The target is a NIF system FeS cluster assembly NifU C-terminal domain-containing protein from Pseudonocardiaceae.

Target sequence: MTEAPSRTRLTGMSSLEELLRQTEERIAAVEQLEQPARDTVFDLLDDIDTLHRFALGTLTQGIDRDVLDELRTTEPAVAWLLDAYGIGVDQHAAAEEALEQVLPYVHSHGGDVEVLEAADGVVRVRMSGTCSGCTASAVTLTESIETALREHVPGFSHVEAEEEPDAQPHPPPGPVPVRIERVPPS

Starting nanobody, numbered sequentially along the chain: QVQLQESGGGLVQPGGSLRLSCAASGLTFRIIDMGWFRQAPGKEREFVAMIGLDSPGTDYADSVKGRFTISRDNGKNTVYLQMDSLKPEDTAVYYCAALRGFPLLRRRPSGVYSWGQGTQVTVSS

Backbone model:
């Protein structure tokens, strides 16, 4: 005997996947309707979506991020809903996490990389040390960074690199020279 | 009444670049995203890219990821498609689209509330 569906919770990923598949089949059937019925149905869906989108935006702003993250991990329907409405996506944090996977490799080659900004699929990074410039090592490091970002940043398009004003790692400072010259005025 | 006007199409060599623009007027609160579709001769319109009007989300067809970049102006009245590393298979009429909000209509032509008139992009030697 099959378990009756819960009215308040989907009972797993396979139940969610089946509901979504059935919904897509019904959308395809609506696409075959003549006008004006086709647009009337899609306009109804827009109205329902708009109502829920405004409510979900407000509701989720009042929920602790840790609670949302736990629900995203444990509840497939919640994960789907948050992704569908773009809630809780932080491209900057995802880029930082992606780069943590390659940082040991980058550091071992005398370079460093940091995320400056991540928005609209574009991740801007600052590269320093041997990972800046046009060396063969810099090219390989850049490719590794882009691969990690592409695999882990939602909506990733491309990376833009800025060089630190000094394109090489500074060696440890040597002994500080004694200055005996006067600084000119002005 | 949503009105969309594309510009920026043209003829370009393989490996070249073009930037498409779409100026929108009459947008309502029901228009959540804007985007681009394209139609090659003898084919159906296919999704290219979309961007949220009030959110940072973007989405791209696999065939254009890493080569095309969608963006918008601060007033959210104009959407741009930067197309780099163009290939002959990118040849198509490109349509600006004002998108319905329902998530399961994403990437579907039926998810488009209003279309622009289209601008031709031709990539050939």

All structures and outcomes here are computed predictions, and none has been confirmed by experiment.

## Variant 1: positions 100, 101, 103 and 110

With Arg100Ser, Gly101Arg, Pro103His and Ser110Tyr, all in the binder's CDR3, the modelled interface deteriorated sharply. Arg100 had formed salt bridges with target Asp39, Asp43 and Asp46, and the Gly101 backbone had hydrogen-bonded to target Arg53. Pro103 had rested on target Ala84 and Tyr85, while Ser110 hydrogen-bonded to target Glu31.

The variant could not be placed reliably. Removing a positive charge from an acidic patch is a plausible cause, but any of the edits could have contributed. The starting sequence remained the working design.

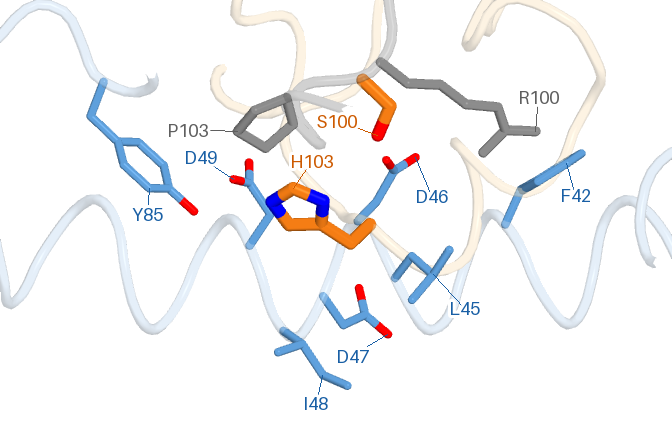
Pro103His and Arg100Ser laid onto the earlier pose, with old side chains in gray, new ones in orange and target residues, including Phe42, Asp46 and Tyr85, in blue. Here and below, any dashes link polar atoms that lie close in one sampled model; some don't hold up in repeat predictions, and the text doesn't count them.

## Variant 2: position 30

Arg30Lys, in CDR1, was predicted to be neutral. The pose shifted, but lysine made the same salt bridge with target Asp47 that arginine had, so either positive side chain seemed adequate. Arg30 stayed.

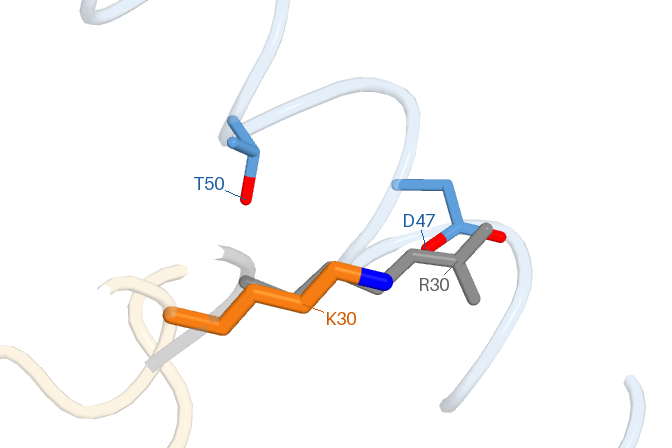
Arg30Lys with target Asp47 and Thr50.

## Variant 3: position 57

Gly57Val, in CDR2, outperformed the working design in silico. Glycine had made no consistent contact, whereas valine packed against target Tyr85. A small branched hydrocarbon suits an aromatic surface, and it may also have stiffened the loop.

The pose shifted too, bringing binder Ile51 onto target Gly155, binder Pro56 onto target Gly86, and framework Arg19 near the like-charged target Arg150. This variant became the working design.

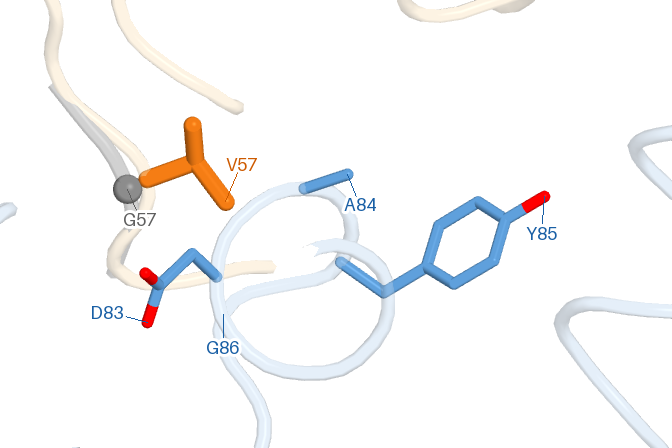
Gly57Val with target Ala84, Tyr85 and Gly86, the old binder laid onto the new pose.

## Variant 4: position 53

Leu53Tyr made no appreciable difference in silico. Neither side chain at this CDR2 position touched the target consistently, so the aromatic ring apparently had no partner in this pose. The edit was not kept.

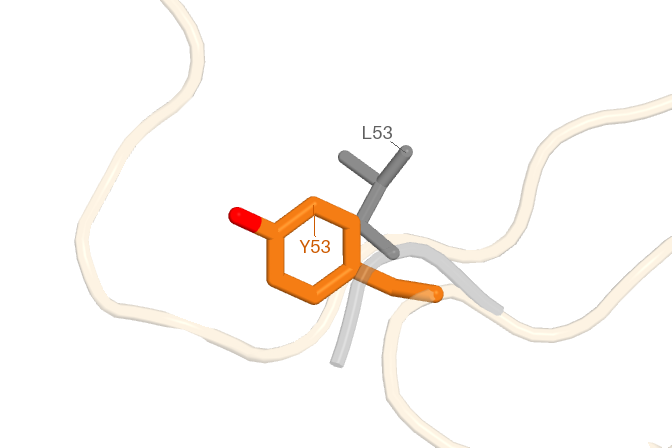
Leu53Tyr, with no target residue close enough to be drawn.

## Variant 5: position 55

The modelled interface was essentially unchanged by Ser55Gly in CDR2. Serine only grazed target Tyr85 and glycine did the same, suggesting that the hydroxyl contributed little. The working design retained Ser55.

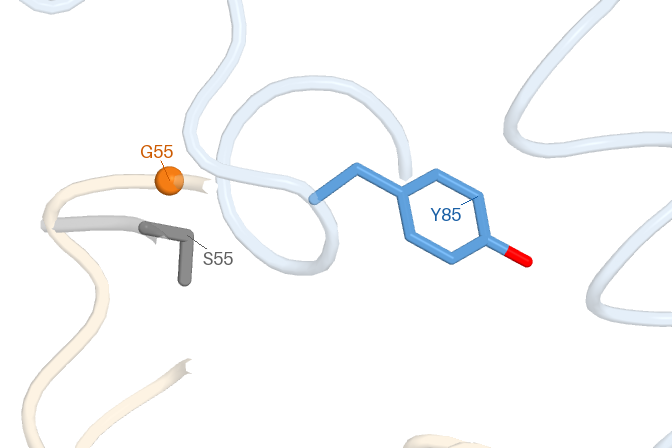
Ser55Gly beside target Tyr85.

## Variant 6: position 32

Ile32Thr, in CDR1, was predicted to be harmless. Isoleucine had lain against target Arg53 in the starting pose but had no lasting contact in the working design. The smaller, more polar threonine merely brushed that arginine, and it was not adopted.

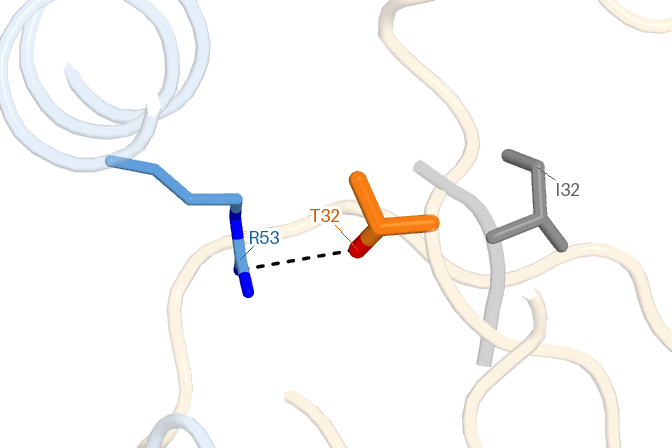
Ile32Thr beside target Arg53.

## Variant 7: position 52

Gly52Thr, in CDR2, performed about as well in silico as the working design and was set aside. Neither residue engaged the target. Elsewhere, binder Ile51 and Pro56 came off target Gly155 and Gly86, and binder Arg19 moved away from target Arg150. Either these contacts mattered little, or relief from charge repulsion offset the lost packing.

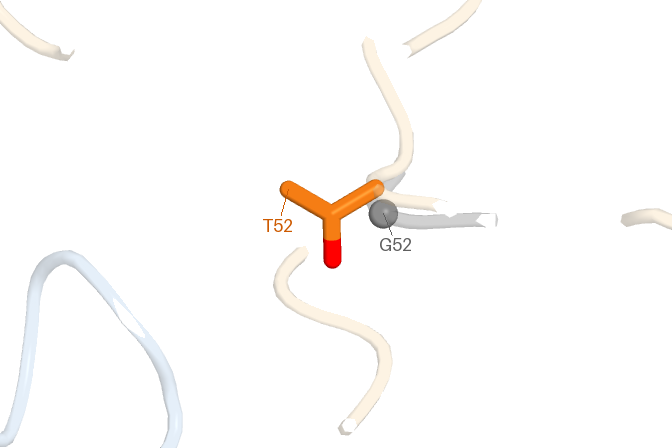
Gly52Thr, with no target residue near enough to show.

## Variant 8: position 103

The lone CDR3 edit Pro103Asp was predicted to be strongly deleterious. Proline had nestled against target Trp80, Ala84 and Tyr85, but aspartate kept only the Ala84 contact. Binder Arg108 also lost its salt bridge with target Glu24.

A carboxylate is costly to bury against nonpolar side chains, especially on an already acidic target. Losing the proline ring may also have loosened the loop. The working design kept Pro103.

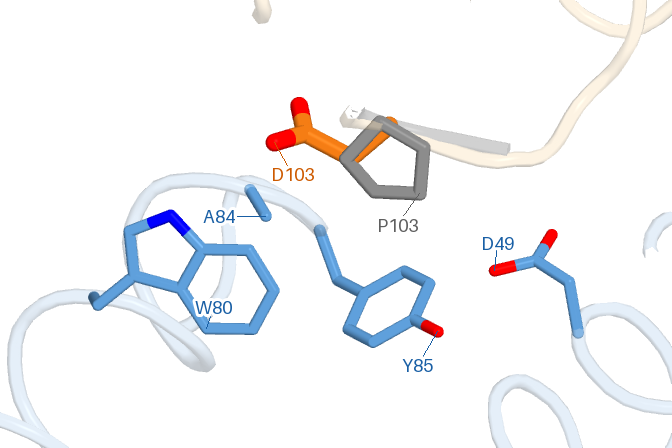
Pro103Asp with target Asp49, Trp80, Ala84 and Tyr85.

## Variant 9: positions 55, 103, 105 and 106

Combining Ser55Asn, Pro103Arg, Leu105Phe and Arg106Tyr gave a variant that underperformed badly in silico. Binder Arg103 hydrogen-bonded to the backbone of target Ala84 and still touched Tyr85, but lacked proline's contact with Trp80. Binder Tyr106 made no stable contact, whereas Arg106 had hydrogen-bonded to the Ala84 backbone despite sitting near the positive target Arg53.

Binder Phe105 covered target Ile27 and Phe42 as leucine had, and Asn55 still only skimmed target Tyr85. Binder Arg108 lost its packing on Ile27. The changes at 103 and 106 look the likeliest causes, though neither was isolated, and no edit was kept.

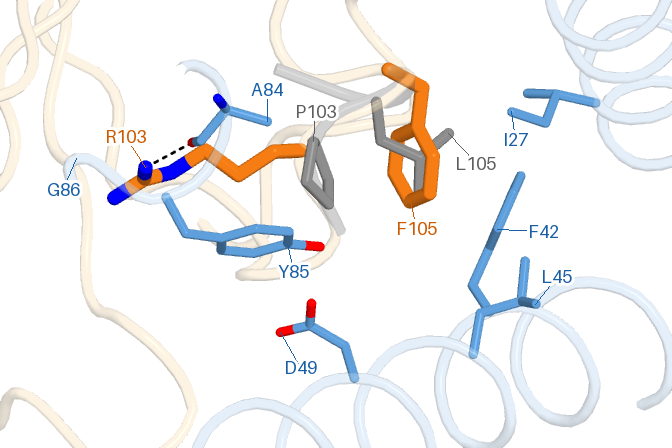
Pro103Arg and Leu105Phe with target Ile27, Phe42, Ala84 and Tyr85.

## Variant 10: positions 55, 56, 105 and 108

Ser55Asp, Pro56Ile, Leu105His and Arg108Phe were together predicted to be very harmful. No dependable pose emerged, so only the old contacts offer clues. In CDR2, Ser55 had been marginal, while Pro56 lay against target Gly86, Val89, Gln91 and Pro154. In CDR3, Leu105 had covered target Ile27 and Phe42, and Arg108 had paired with target Glu24 and Glu31.

Histidine is more polar than leucine and phenylalanine cannot form salt bridges, so both packing and charge pairing may have suffered. The working design stood.

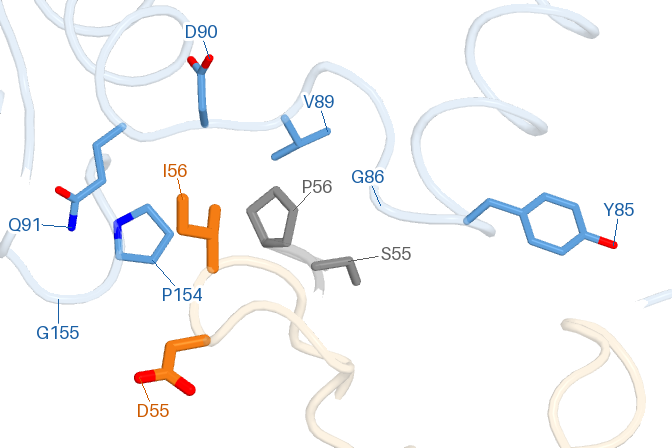
Pro56Ile and Ser55Asp with target Tyr85, Gly86, Val89 and Pro154.

## Variant 11: positions 100, 101, 105 and 110

The modelled interface deteriorated severely with Arg100Lys, Gly101Lys, Leu105Arg and Ser110Arg, and all were discarded. Again there was no trustworthy pose, although positive charge might seem to suit this target.

Arg105 put a charge where leucine had met nonpolar target Ile27 and Phe42. Long side chains also replaced Gly101, whose backbone had bonded to target Asp46 and Arg53, and Ser110, which had fitted against target Glu31 and Phe42. Lys100 kept its charge but lacked arginine's broad hydrogen-bonding group. Crowding and buried charge are reasonable guesses, but the effects cannot be separated.

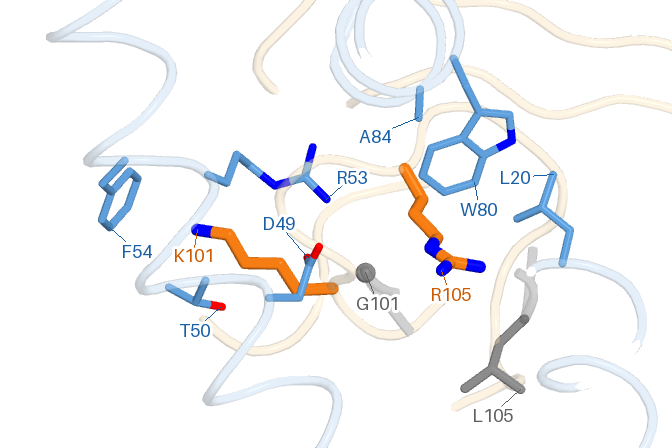
Leu105Arg and Gly101Lys laid onto the earlier pose, with target Leu20, Asp49, Arg53 and Trp80.

## Variant 12: positions 52, 53, 56 and 113

With Gly52Thr, Leu53Tyr and Pro56Ser in CDR2, plus Tyr113Lys in CDR3, the modelled interface improved. The pose shifted, and positions that had been idle reached the target. Binder Tyr53 packed on target Arg53 and Phe54, both good partners for an aromatic ring, while Thr52 lightly touched that arginine. Binder Lys113 formed a salt bridge with target Asp46. Binder Ser56 gave up much of proline's packing but stayed against target Gly86 and hydrogen-bonded to the Tyr85 backbone.

Elsewhere, binder Asp33 paired with target Arg53, and binder Arg19 left target Arg150 for the oppositely charged Glu151. The backbones of binder Ser55 and target Gly155 formed a hydrogen bond. Binder Arg30 lost its bridge to target Asp47, and Ile51 left Gly155.

Gly52Thr and Leu53Tyr had each been neutral alone, so the gain presumably needed the other edits or the combination. All four were carried into the working design.

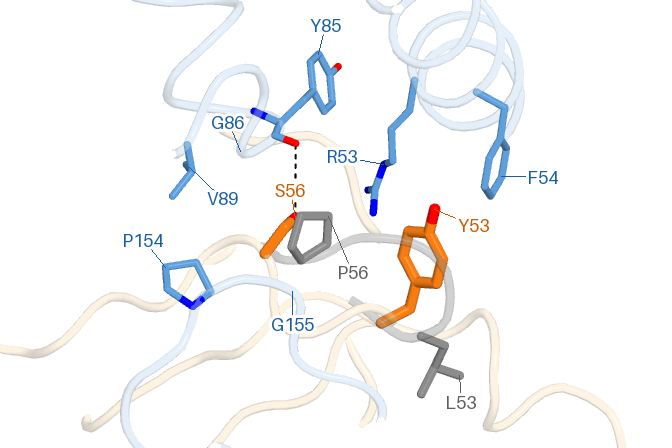
Pro56Ser and Leu53Tyr with target Arg53, Phe54, Tyr85 and Gly86.

## Variant 13: position 55

Ser55Gly, tried on the new working design, was predicted to be neutral. Glycine lost serine's packing on target Gly155 but preserved the hydrogen bond to it, which needs only backbone atoms. Ser55 was retained.

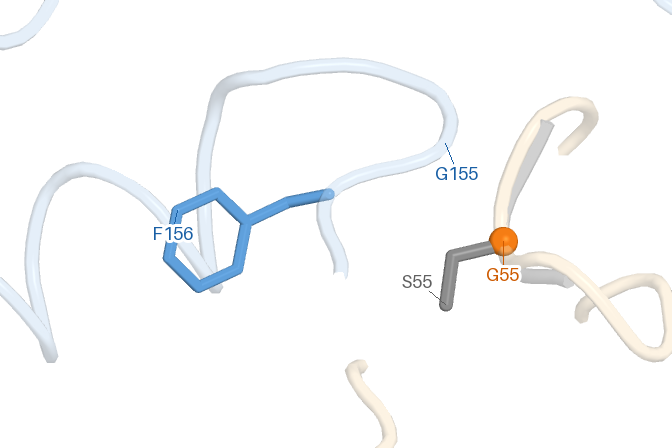
Ser55Gly with target Gly155 and Phe156.

## Variant 14: positions 54, 100, 103 and 110

The variant carrying Asp54Gln, Arg100Asn, Pro103Met and Ser110Asn underperformed in silico and was dropped. Binder Asn100 hydrogen-bonded to the backbone of target Phe42, but the salt bridges with Asp39 and Asp43 were gone. Binder Asn110 touched target Glu31 without serine's hydrogen bond, and Gln54 lost aspartate's faint contact with target Gly155 and Phe156.

Binder Met103 preserved the packing on target Trp80, Ala84 and Tyr85, although neighboring Phe102 and Leu104 came off target Asp49 and Trp80, respectively. Methionine's nonpolar character may help explain why the setback was milder than with aspartate, but the accompanying edits blur that comparison.

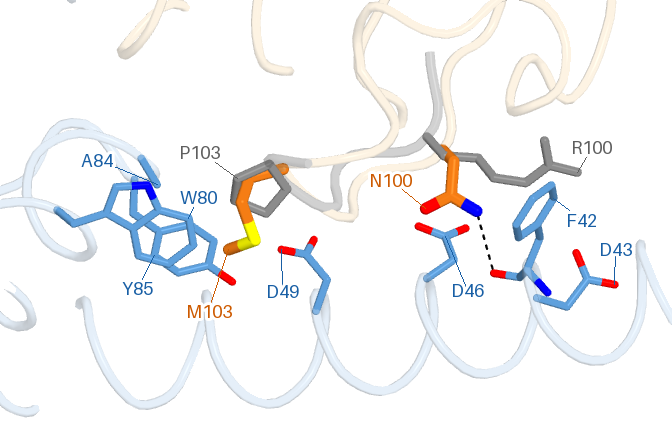
Pro103Met and Arg100Asn with target Phe42, Asp43, Trp80 and Tyr85.

## Variant 15: position 99

Leu99Ile, in CDR3, was predicted to be neither helpful nor harmful, and Leu99 stayed. Neither isomer held a contact with the target. Binder Ser56 and Gly101 lost their hydrogen bonds to target Tyr85 and Arg53, and binder Leu104 left target Trp80. The contacts do not explain why this cost so little.

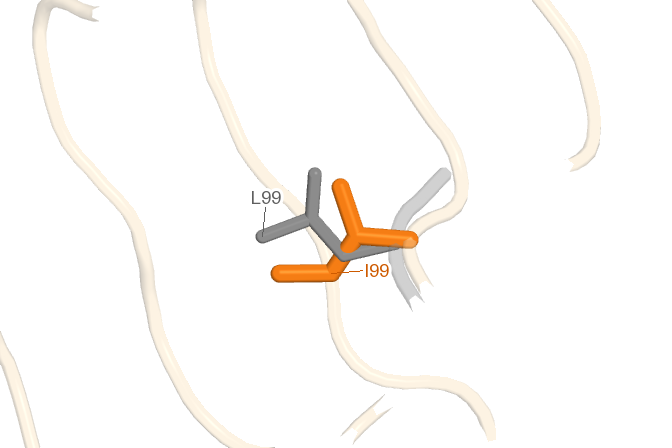
Leu99Ile, with no target residue within drawing range.

## Variant 16: position 109

Pro109Leu, also in CDR3, left the modelled interface about as good as before. Neither residue engaged the target directly. Target Asp46 exchanged its salt bridge with binder Lys113 for one with Arg100, apparently an even trade. The edit was not adopted.

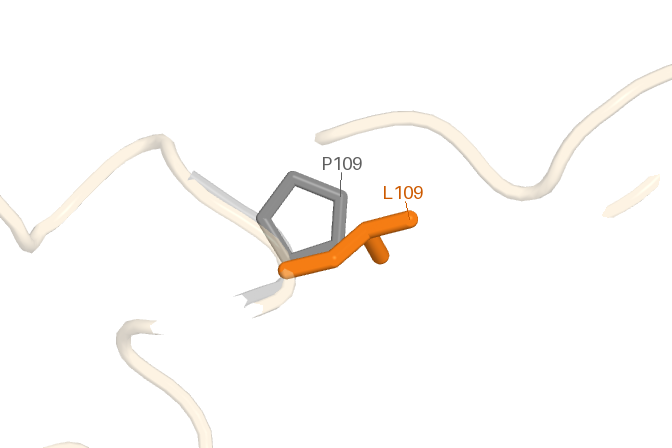
Pro109Leu, with no target residue close enough to appear.

## What the predictions favor

The best design was variant 12, carrying Gly52Thr, Leu53Tyr, Pro56Ser, Gly57Val and Tyr113Lys. It far outperformed the starting nanobody in silico, and its interface was predicted with confidence.

Final sequence: QVQLQESGGGLVQPGGSLRLSCAASGLTFRIIDMGWFRQAPGKEREFVAMITYDSSVTDYADSVKGRFTISRDNGKNTVYLQMDSLKPEDTAVYYCAALRGFPLLRRRPSGVKSWGQGTQVTVSS

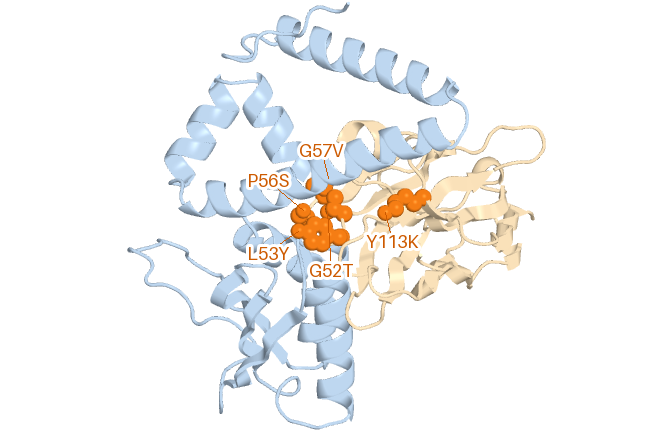
The final complex, with the target in pale blue, the binder in pale orange and side chains that differ from the start as orange spheres.

The predictions favor a nonpolar CDR3 tip against the target's helices. Binder Phe102 lay on target Leu45 and Asp49, Pro103 on Trp80, Ala84 and Tyr85, Leu104 on Leu20, Thr23, Ile27 and Trp80, and Leu105 on Ile27 and Phe42. Pro103 has the most direct support, since replacing it with aspartate was enough for a large predicted loss.

Around that tip, the models favor positive side chains that reach particular target acids: Arg100 for Asp39 and Asp43, Arg108 for Glu31, and Lys113 for Asp46. Small Gly101 and Ser110 supplied close hydrogen bonds, and Arg106 bonded to the target Ala84 backbone. These positions were changed only in groups, so their individual importance is less certain.

In CDR2, valine at 57 against target Tyr85 was the only edit predicted to be beneficial on its own. Binder Tyr53 against target Arg53 and Phe54, and Ser56 against the Tyr85 backbone, are favored as part of a combination. Position 55 accepted serine or glycine. Binder Asp33 complemented target Arg53, and framework Arg19 and Asp73 paired with target Glu151 and Arg150, though none of these binder residues was varied.

The predictions argue against charged or polar residues at 103 and 105, bulky replacements at 101 and 110, and removing the arginines at 100, 106 and 108. Positive charge appears useful where it meets a target acid and leaves the nonpolar tip intact.